Designing a nanobody against a DUF5619 protein

The target is a DUF5619 domain-containing protein from a Deltaproteobacteria bacterium.

Target sequence: MLVNSSCKALEKRHLKNPISVQFNESPLDFEKAKGLAMDIAKKRSEDPMLLAWYDKKAARFSPSVECCDQEKPSWLVYAESRGADIIVEINDLEYVFAFCGSTM

Starting nanobody, numbered sequentially along the chain: QVQLVESGGGSVQAGGSLRLSCAASGTTDLILLMGWFRQAPGKEREGVAALFAISGRTYYADSVKGRFTVSLDNAKNTVYLQMNSLKPEDTALYYCAAFGLVDRPGGRARLKEYWGQGTQVTVSA

Co-folded model of the target and the binder:
Amino acid sequence: MLVNSSCKALEKRHLKNPISVQFNESPLDFEKAKGLAMDIAKKRSEDPMLLAWYDKKAARFSPSVECCDQEKPSWLVYAESRGADIIVEINDLEYVFAFCGSTM
Amino acid sequence: QVQLVESGGGSVQAGGSLRLSCAASGTTDLILLMGWFRQAPGKEREGVAALFAISGRTYYADSVKGRFTVSLDNAKNTVYLQMNSLKPEDTALYYCAAFGLVDRPGGRARLKEYWGQGTQVTVSA
Repeated sequence: MLVNSSCKALEKRHLKNPISVQFNESPLDFEKAKGLAMDIAKKRSEDPMLLAWYDKKAARFSPSVECCDQEKPSWLVYAESRGADIIVEINDLEYVFAFCGSTM
Repeated sequence: QVQLVESGGGSVQAGGSLRLSCAASGTTDLILLMGWFRQAPGKEREGVAALFAISGRTYYADSVKGRFTVSLDNAKNTVYLQMNSLKPEDTALYYCAAFGLVDRPGGRARLKEYWGQGTQVTVSA
């Protein structure tokens, strides 16, 4: 499937109430960033579910959802539509993870 | 605030073992990650081992995999580094570090880092 050039690039303003962290003490890869984000989410909810993510350096994201007529990335719109309420942003948008908390 | 106190360093012959301890005190419920870093003279500080406090997931530098084990005693807020099959290149000042999630005004949070003062490990050939 061709990359949709009309997809909106991620900007900090797109994130609603993110938990924004800097971790520069060792190189992060995706698996370490995901682990950090999961533990952060677990401070907010007992059993958070990862709905979407973004890896800037790798130019990858999940889910691969068709672009929509929105100001923000389709993967983020997807996560919000599924109830994402825990957003973790690491190192100035190098990684973003969107979770749904299972309880308040 | 969090205070970290390391112990267990010392001198040992190559092939030997040491166990480092790092006791955390203060507002330790903020801690997400605890780990061990080391710095040899004239070299950059490097991460050795880390443990995510909630999930229990561990990470190791390639140079220590299979030889070092990090663990946590939650009841004592103490992280351990078991160092086996020590080599002269393991000689360094070993630091305990903790990274806690701290809420800030305006709804943002950040990781705050806390460091011990270090404990020396010397491995003789």

All structures and outcomes here come from computational prediction and have not been tested experimentally.

1. L30N/E113R outperforms the starting design in silico and becomes the parent sequence. In CDR3, E113 sits near a like charge, the target's loop residue E25. Arginine turns that into a salt bridge, replacing one from the binder's R45, and hydrogen-bonds to the target's Q22 backbone. This is the likelier source of the gain, since CDR1 position 30 only grazes target K43 either way.

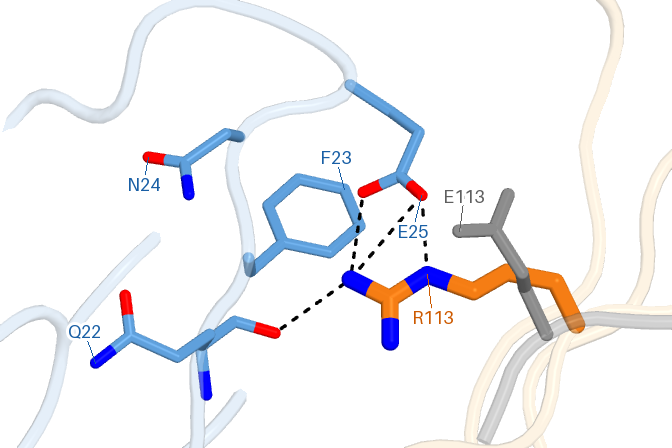
E113R beside target Q22, F23, N24 and E25, with the old side chain gray, the new one orange and target residues blue. Only one of the repeated predictions is pictured each time, with dashes for its possible hydrogen bonds; some don't hold up in repeat predictions, and the text doesn't count them.

2. F52G/S55Y/L111H is predicted to be harmful. Glycine removes the CDR2 ring lying against target helix residues G35, L36 and D39, while Y55 trades serine's hydrogen bond to target D39 for one to K42. In CDR3, histidine leaves target V21 and F23 for S20. The pose shifts, perhaps because hydrophobic anchors are lost on both loops.

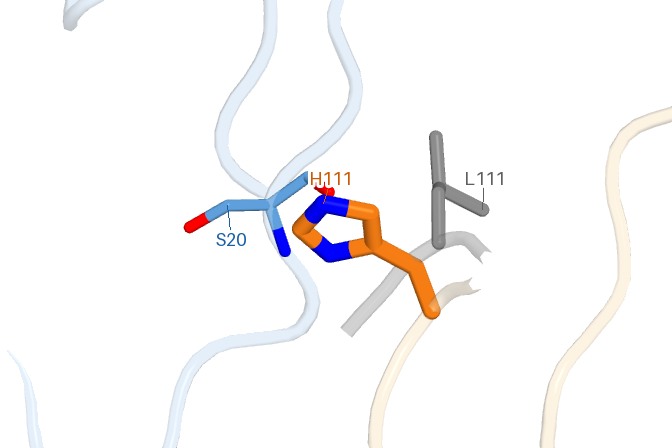
L111H near target S20, with the old binder overlaid on the new pose.

3. S55G/Y59N/L101I underperforms badly in silico. G55 cannot supply serine's side-chain hydrogen bond to target D39. N59, also in CDR2, still touches target K32 but loses tyrosine's packing and backbone hydrogen bond at E31. In CDR3, I101 keeps target I40 but loses K43. Any of these losses could contribute.

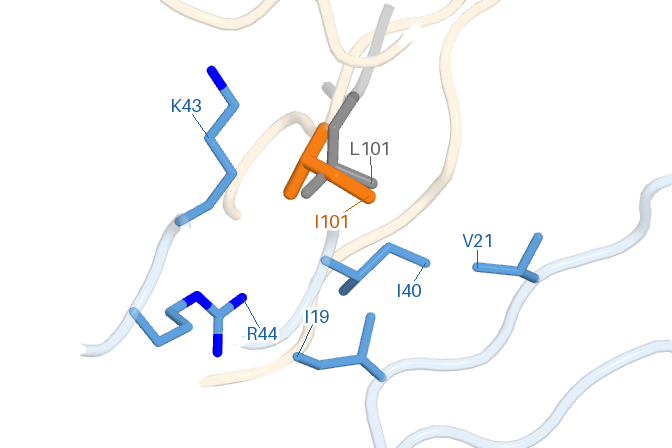
L101I among target I19, V21, I40, K43 and R44.

4. L33K/Y59N/D103N is predicted to be very harmful. No reliable pose emerges, so only the old contacts offer clues. The mutations put a charge where CDR1 leucine meets target F23, remove the tyrosine beside target E31 and K32, and neutralize the CDR3 aspartate paired with target R44.

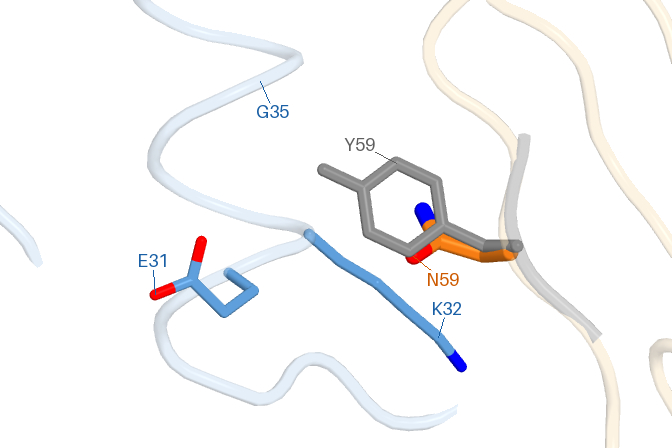
Y59N, placed in the parent's pose, near target E31, K32 and G35.

5. With F99L/A109G/R113P in CDR3, the design falls far below the parent sequence in silico. L99 holds target F23 but no longer reaches E25, and proline gives up arginine's contacts with target Q22 and E25. G109 gains a backbone hydrogen bond to target S20, apparently too little to offset this retreat from the loop.

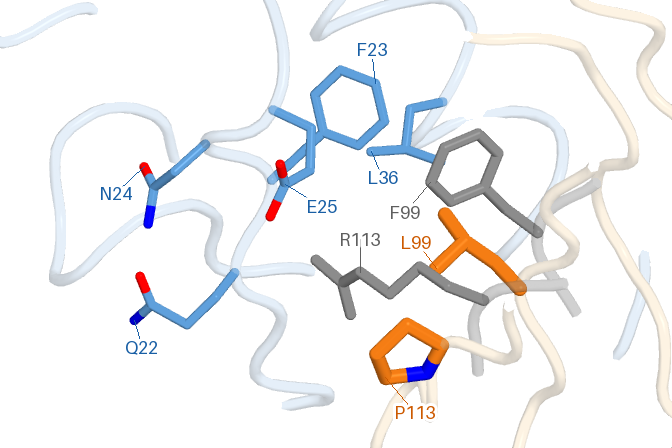
R113P and F99L with target Q22, F23, N24, E25 and L36.

6. T28I/F52Y/R108G is predicted to be helpful and is carried forward. Y52 retains the ring's packing on target G35, L36 and D39, and its hydroxyl adds a hydrogen bond to the target's K32 backbone. That plausibly explains the gain, as CDR1 position 28 has no lasting contact and CDR3 position 108 only skims the target.

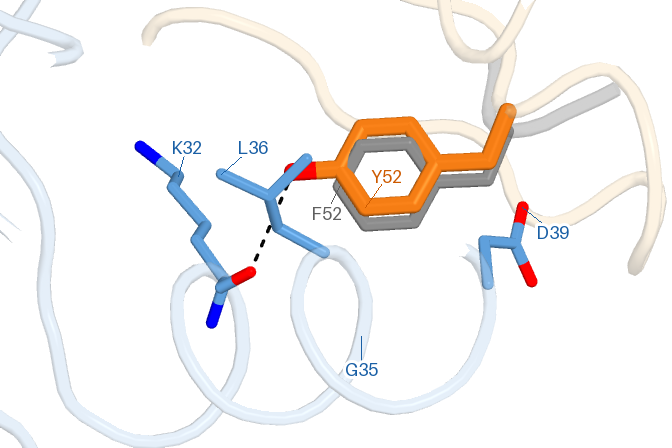
F52Y against target K32, G35, L36 and D39.

7. I31T/L101I/G108I underperforms by a wide margin in silico. T31 in CDR1 loses the backbone hydrogen bond to target K43, and I101 slips off target I40 while keeping K43. I108 merely brushes target S20. All three new residues branch close to the backbone, which may restrict how the loops settle.

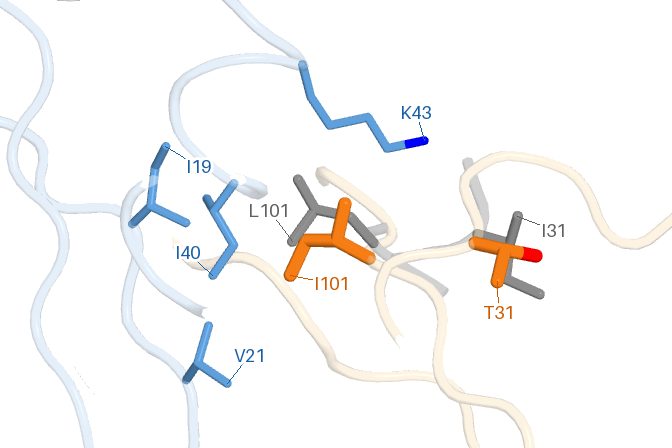
L101I and I31T near target I19, V21, I40 and K43.

8. The prediction for L32M/R113P is that it is harmful. Methionine in CDR1 covers the same target residues as leucine: D39, I40 and K43. Proline, however, forfeits the salt bridge to target E25 and the hydrogen bond to Q22. With nothing to replace them in this parent, that is the more likely cost.

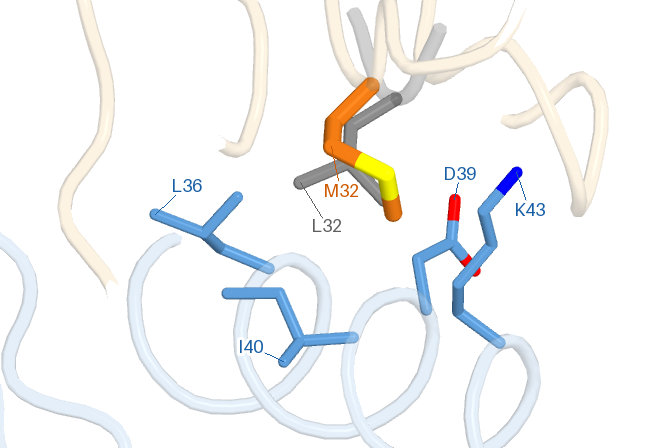
L32M beside target L36, D39, I40 and K43.

9. Y52D/Y59L/R104S is predicted to be strongly harmful. D52 replaces a well-packed ring with a negative charge beside target D39, and L59 loses the hydrogen bond to the target's E31 backbone. The binder's I54 and S55 also lose their hydrogen bonds to target D39, suggesting that CDR2 loosens as a whole. In CDR3, S104 gives up only a faint contact with target S20.

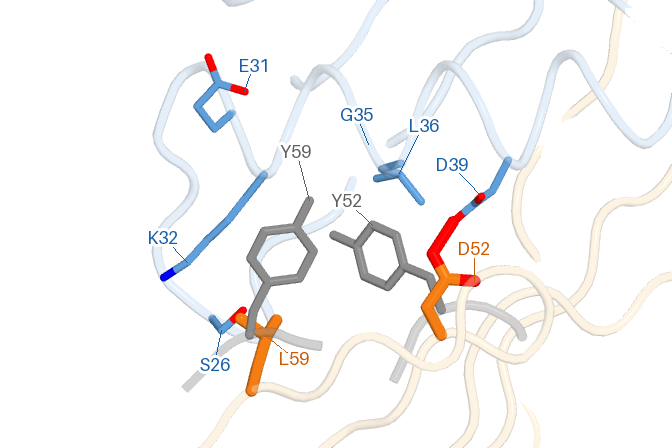
Y52D and Y59L with target S26, E31, K32, G35, L36 and D39.

10. N30G/G108V underperforms the parent sequence in silico. Position 30 still just grazes target K43, valine loses glycine's faint contacts, and the binder's R57 even gains a salt bridge to target E31. The contacts do not explain the decline.

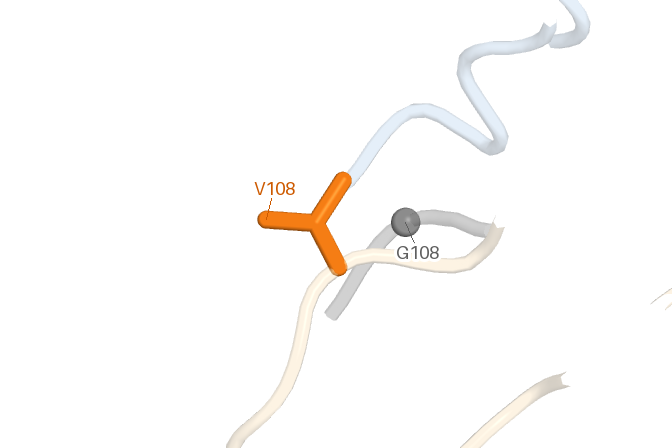
G108V, with the old binder overlaid on the new pose and no target residue close enough to draw.

11. I31F/Y59Q/G106V is predicted to be harmful. F31 preserves the backbone hydrogen bond to target K43, and CDR3 position 106 remains peripheral. Q59 loses the hydrogen bond to target E31 and most contact with K32, while the binder's Y52 and I54 lose their helix hydrogen bonds. New contacts from the binder's R57 and A109 do not appear to compensate.

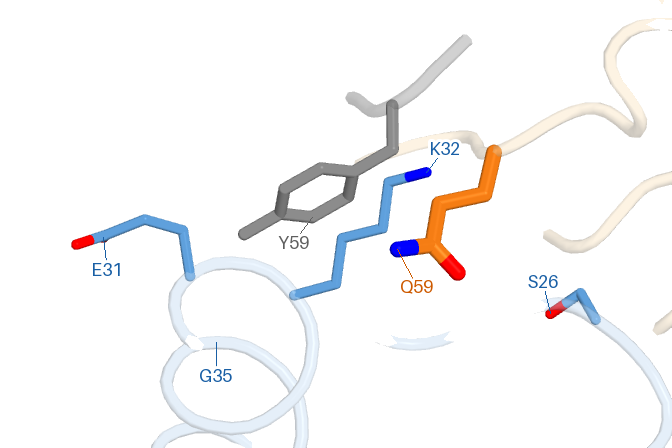
Y59Q near target S26, E31, K32 and G35.

12. L33I/A109Y/R113P outperforms the parent sequence in silico and replaces it. I33 restores packing on target F23. Y109 packs against target I19 and forms backbone hydrogen bonds with S20 and Q22, while the binder's L111 also pairs with the Q22 backbone. CDR3 now lies along the target's strand, much like an added strand of a sheet. This may be why P113, which packs on target E25 without a salt bridge, is now tolerated.

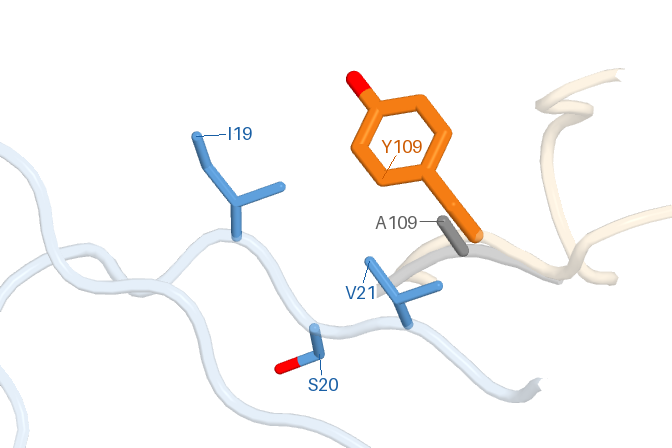
A109Y along target I19, S20 and V21, with the old binder overlaid on the new pose.

13. L101W/P113R fares far worse in silico. Arginine recovers the salt bridge with target E25, and tryptophan leaves target V21 to reach I19, I40 and K43. These contacts look favorable and do not explain the result. The large ring might crowd the rearranged CDR3, but neither mutation is tested alone.

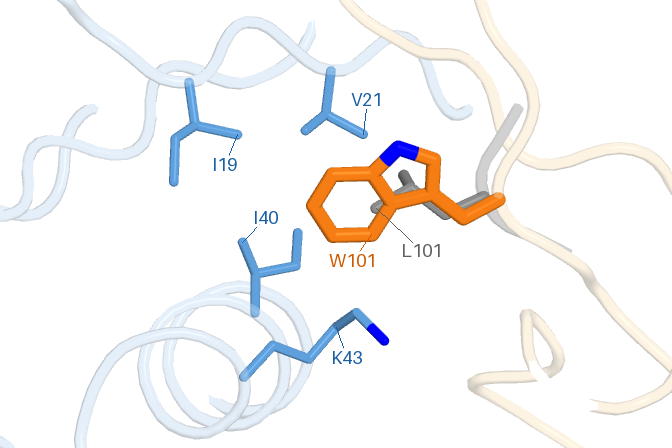
L101W among target I19, V21, I40 and K43.

14. S55M/Y59W/R104S is predicted to be harmless but no improvement, so the parent stays. M55 keeps the backbone hydrogen bond to target D39 and swaps the side-chain one for packing on M38 and K42. W59 still packs on target K32 and hydrogen-bonds to target D29 instead of E31. S104 loses contact with target Q22. Gains and losses seem to balance.

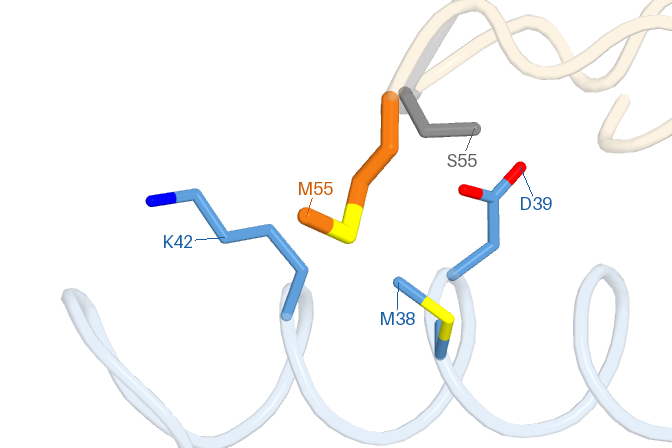
S55M beside target M38, D39 and K42.

15. L101P/Y109F/R110E performs about level with the parent sequence in silico and is not kept. F109 retains the backbone bonds to target S20 and Q22, so these do not need tyrosine's hydroxyl. It also packs on target V21 and I40, perhaps covering for P101, which leaves V21. E110 still touches target Q22 but brings a like charge near E25.

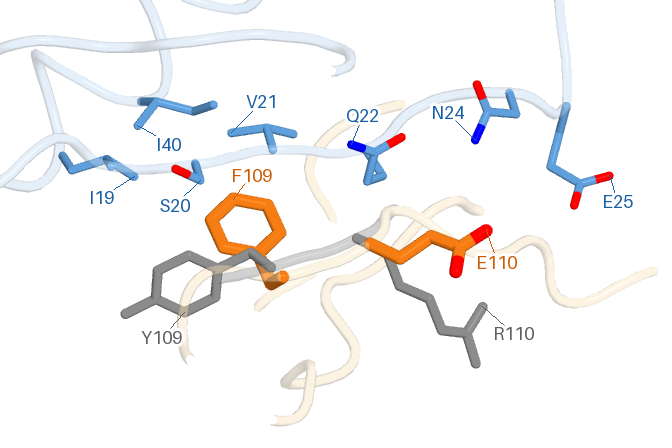
Y109F and R110E with target I19, S20, V21, Q22, N24, E25 and I40.

16. Y59N/L111N is predicted to be severely harmful. There is no dependable pose to inspect. In the parent, Y59 holds target E31 and K32, while L111 pairs with the target's Q22 backbone and packs on F23 and L36. Small, polar asparagine is probably a poor substitute for either the ring or the hydrophobic chain.

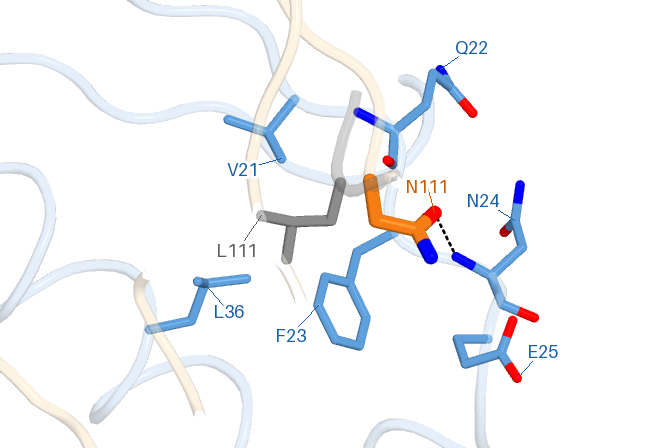
L111N near target V21, Q22, F23, N24, E25 and L36.

17. S55Y/G108T underperforms in silico. Y55 packs on target G35 and M38 and keeps the backbone bond to D39, but loses the side-chain bond. Methionine loses that bond too without an overall penalty, so this is an incomplete explanation. T108 packs on target S20 while the binder's R104 and R110 leave target Q22, suggesting that CDR3 is disturbed.

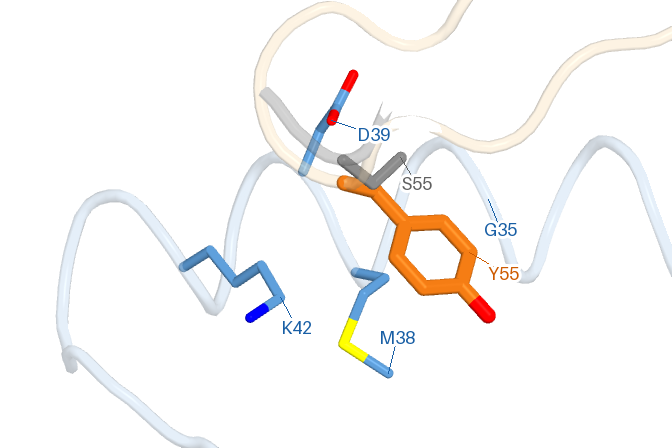
S55Y with target G35, M38, D39 and K42.

18. L32M/A53T/D103P is predicted to be helpful and is adopted. In this parent, L32 packs only on target I40, and flexible methionine extends the contact to D39 and K43. That may explain why it now accompanies a gain, having added no contacts in variant 8. T53 in CDR2 only grazes target D39, and position 103 makes no lasting contact before or after, though proline could stiffen CDR3. The binder's Y52 loses its packing on target D39.

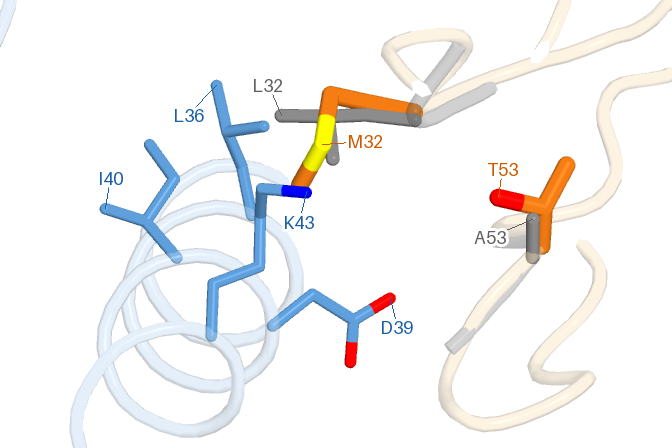
L32M and A53T near target L36, D39, I40 and K43.

Variant 18 is the best design overall, far outperforming the start in silico with a confidently predicted interface. It combines the mutations of variants 1, 6, 12 and 18, with proline superseding arginine at 113.

Final sequence: QVQLVESGGGSVQAGGSLRLSCAASGTIDNIMIMGWFRQAPGKEREGVAALYTISGRTYYADSVKGRFTVSLDNAKNTVYLQMNSLKPEDTALYYCAAFGLVPRPGGGYRLKPYWGQGTQVTVSA

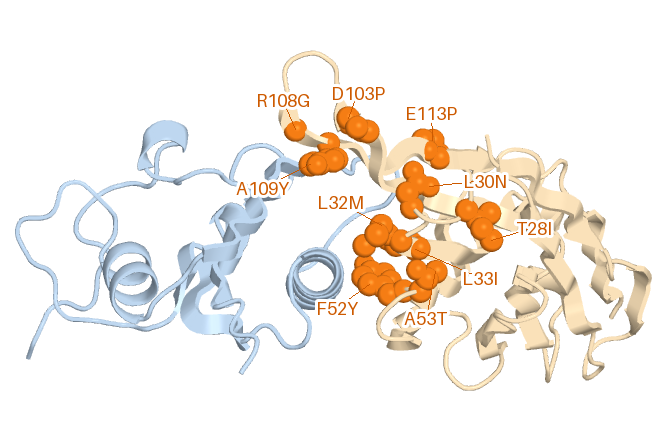
The final complex, with the target pale blue, the binder pale orange and side chains that differ from the start as orange spheres.

The predictions favor a binder that holds both the target's helix and its nearby strand and loop, although mutations made in groups leave individual credit uncertain. On the helix, they favor aromatic residues at binder positions 52 and 59 that can also hydrogen-bond: tyrosine at 52, and tyrosine or tryptophan at 59. Binder M32 and I54 provide hydrophobic packing around target D39 and K43, while S55 hydrogen-bonds to target D39, with methionine a tolerated alternative.

Along the strand, they favor CDR3 backbone pairing with target S20 and Q22, an aromatic residue at binder position 109 and glycine at 108. Hydrophobic binder residues I33, F99 and L111 surround target F23. At binder position 113, arginine suits target E25 before the strand pairing forms, and proline fits once it is present.

The predictions disfavor glycine or aspartate at binder position 52, nonaromatic residues at 59, polar residues at 111, and branched side chains at 108. Variants with glycine or tyrosine at 55, or isoleucine or tryptophan at 101, also fare poorly.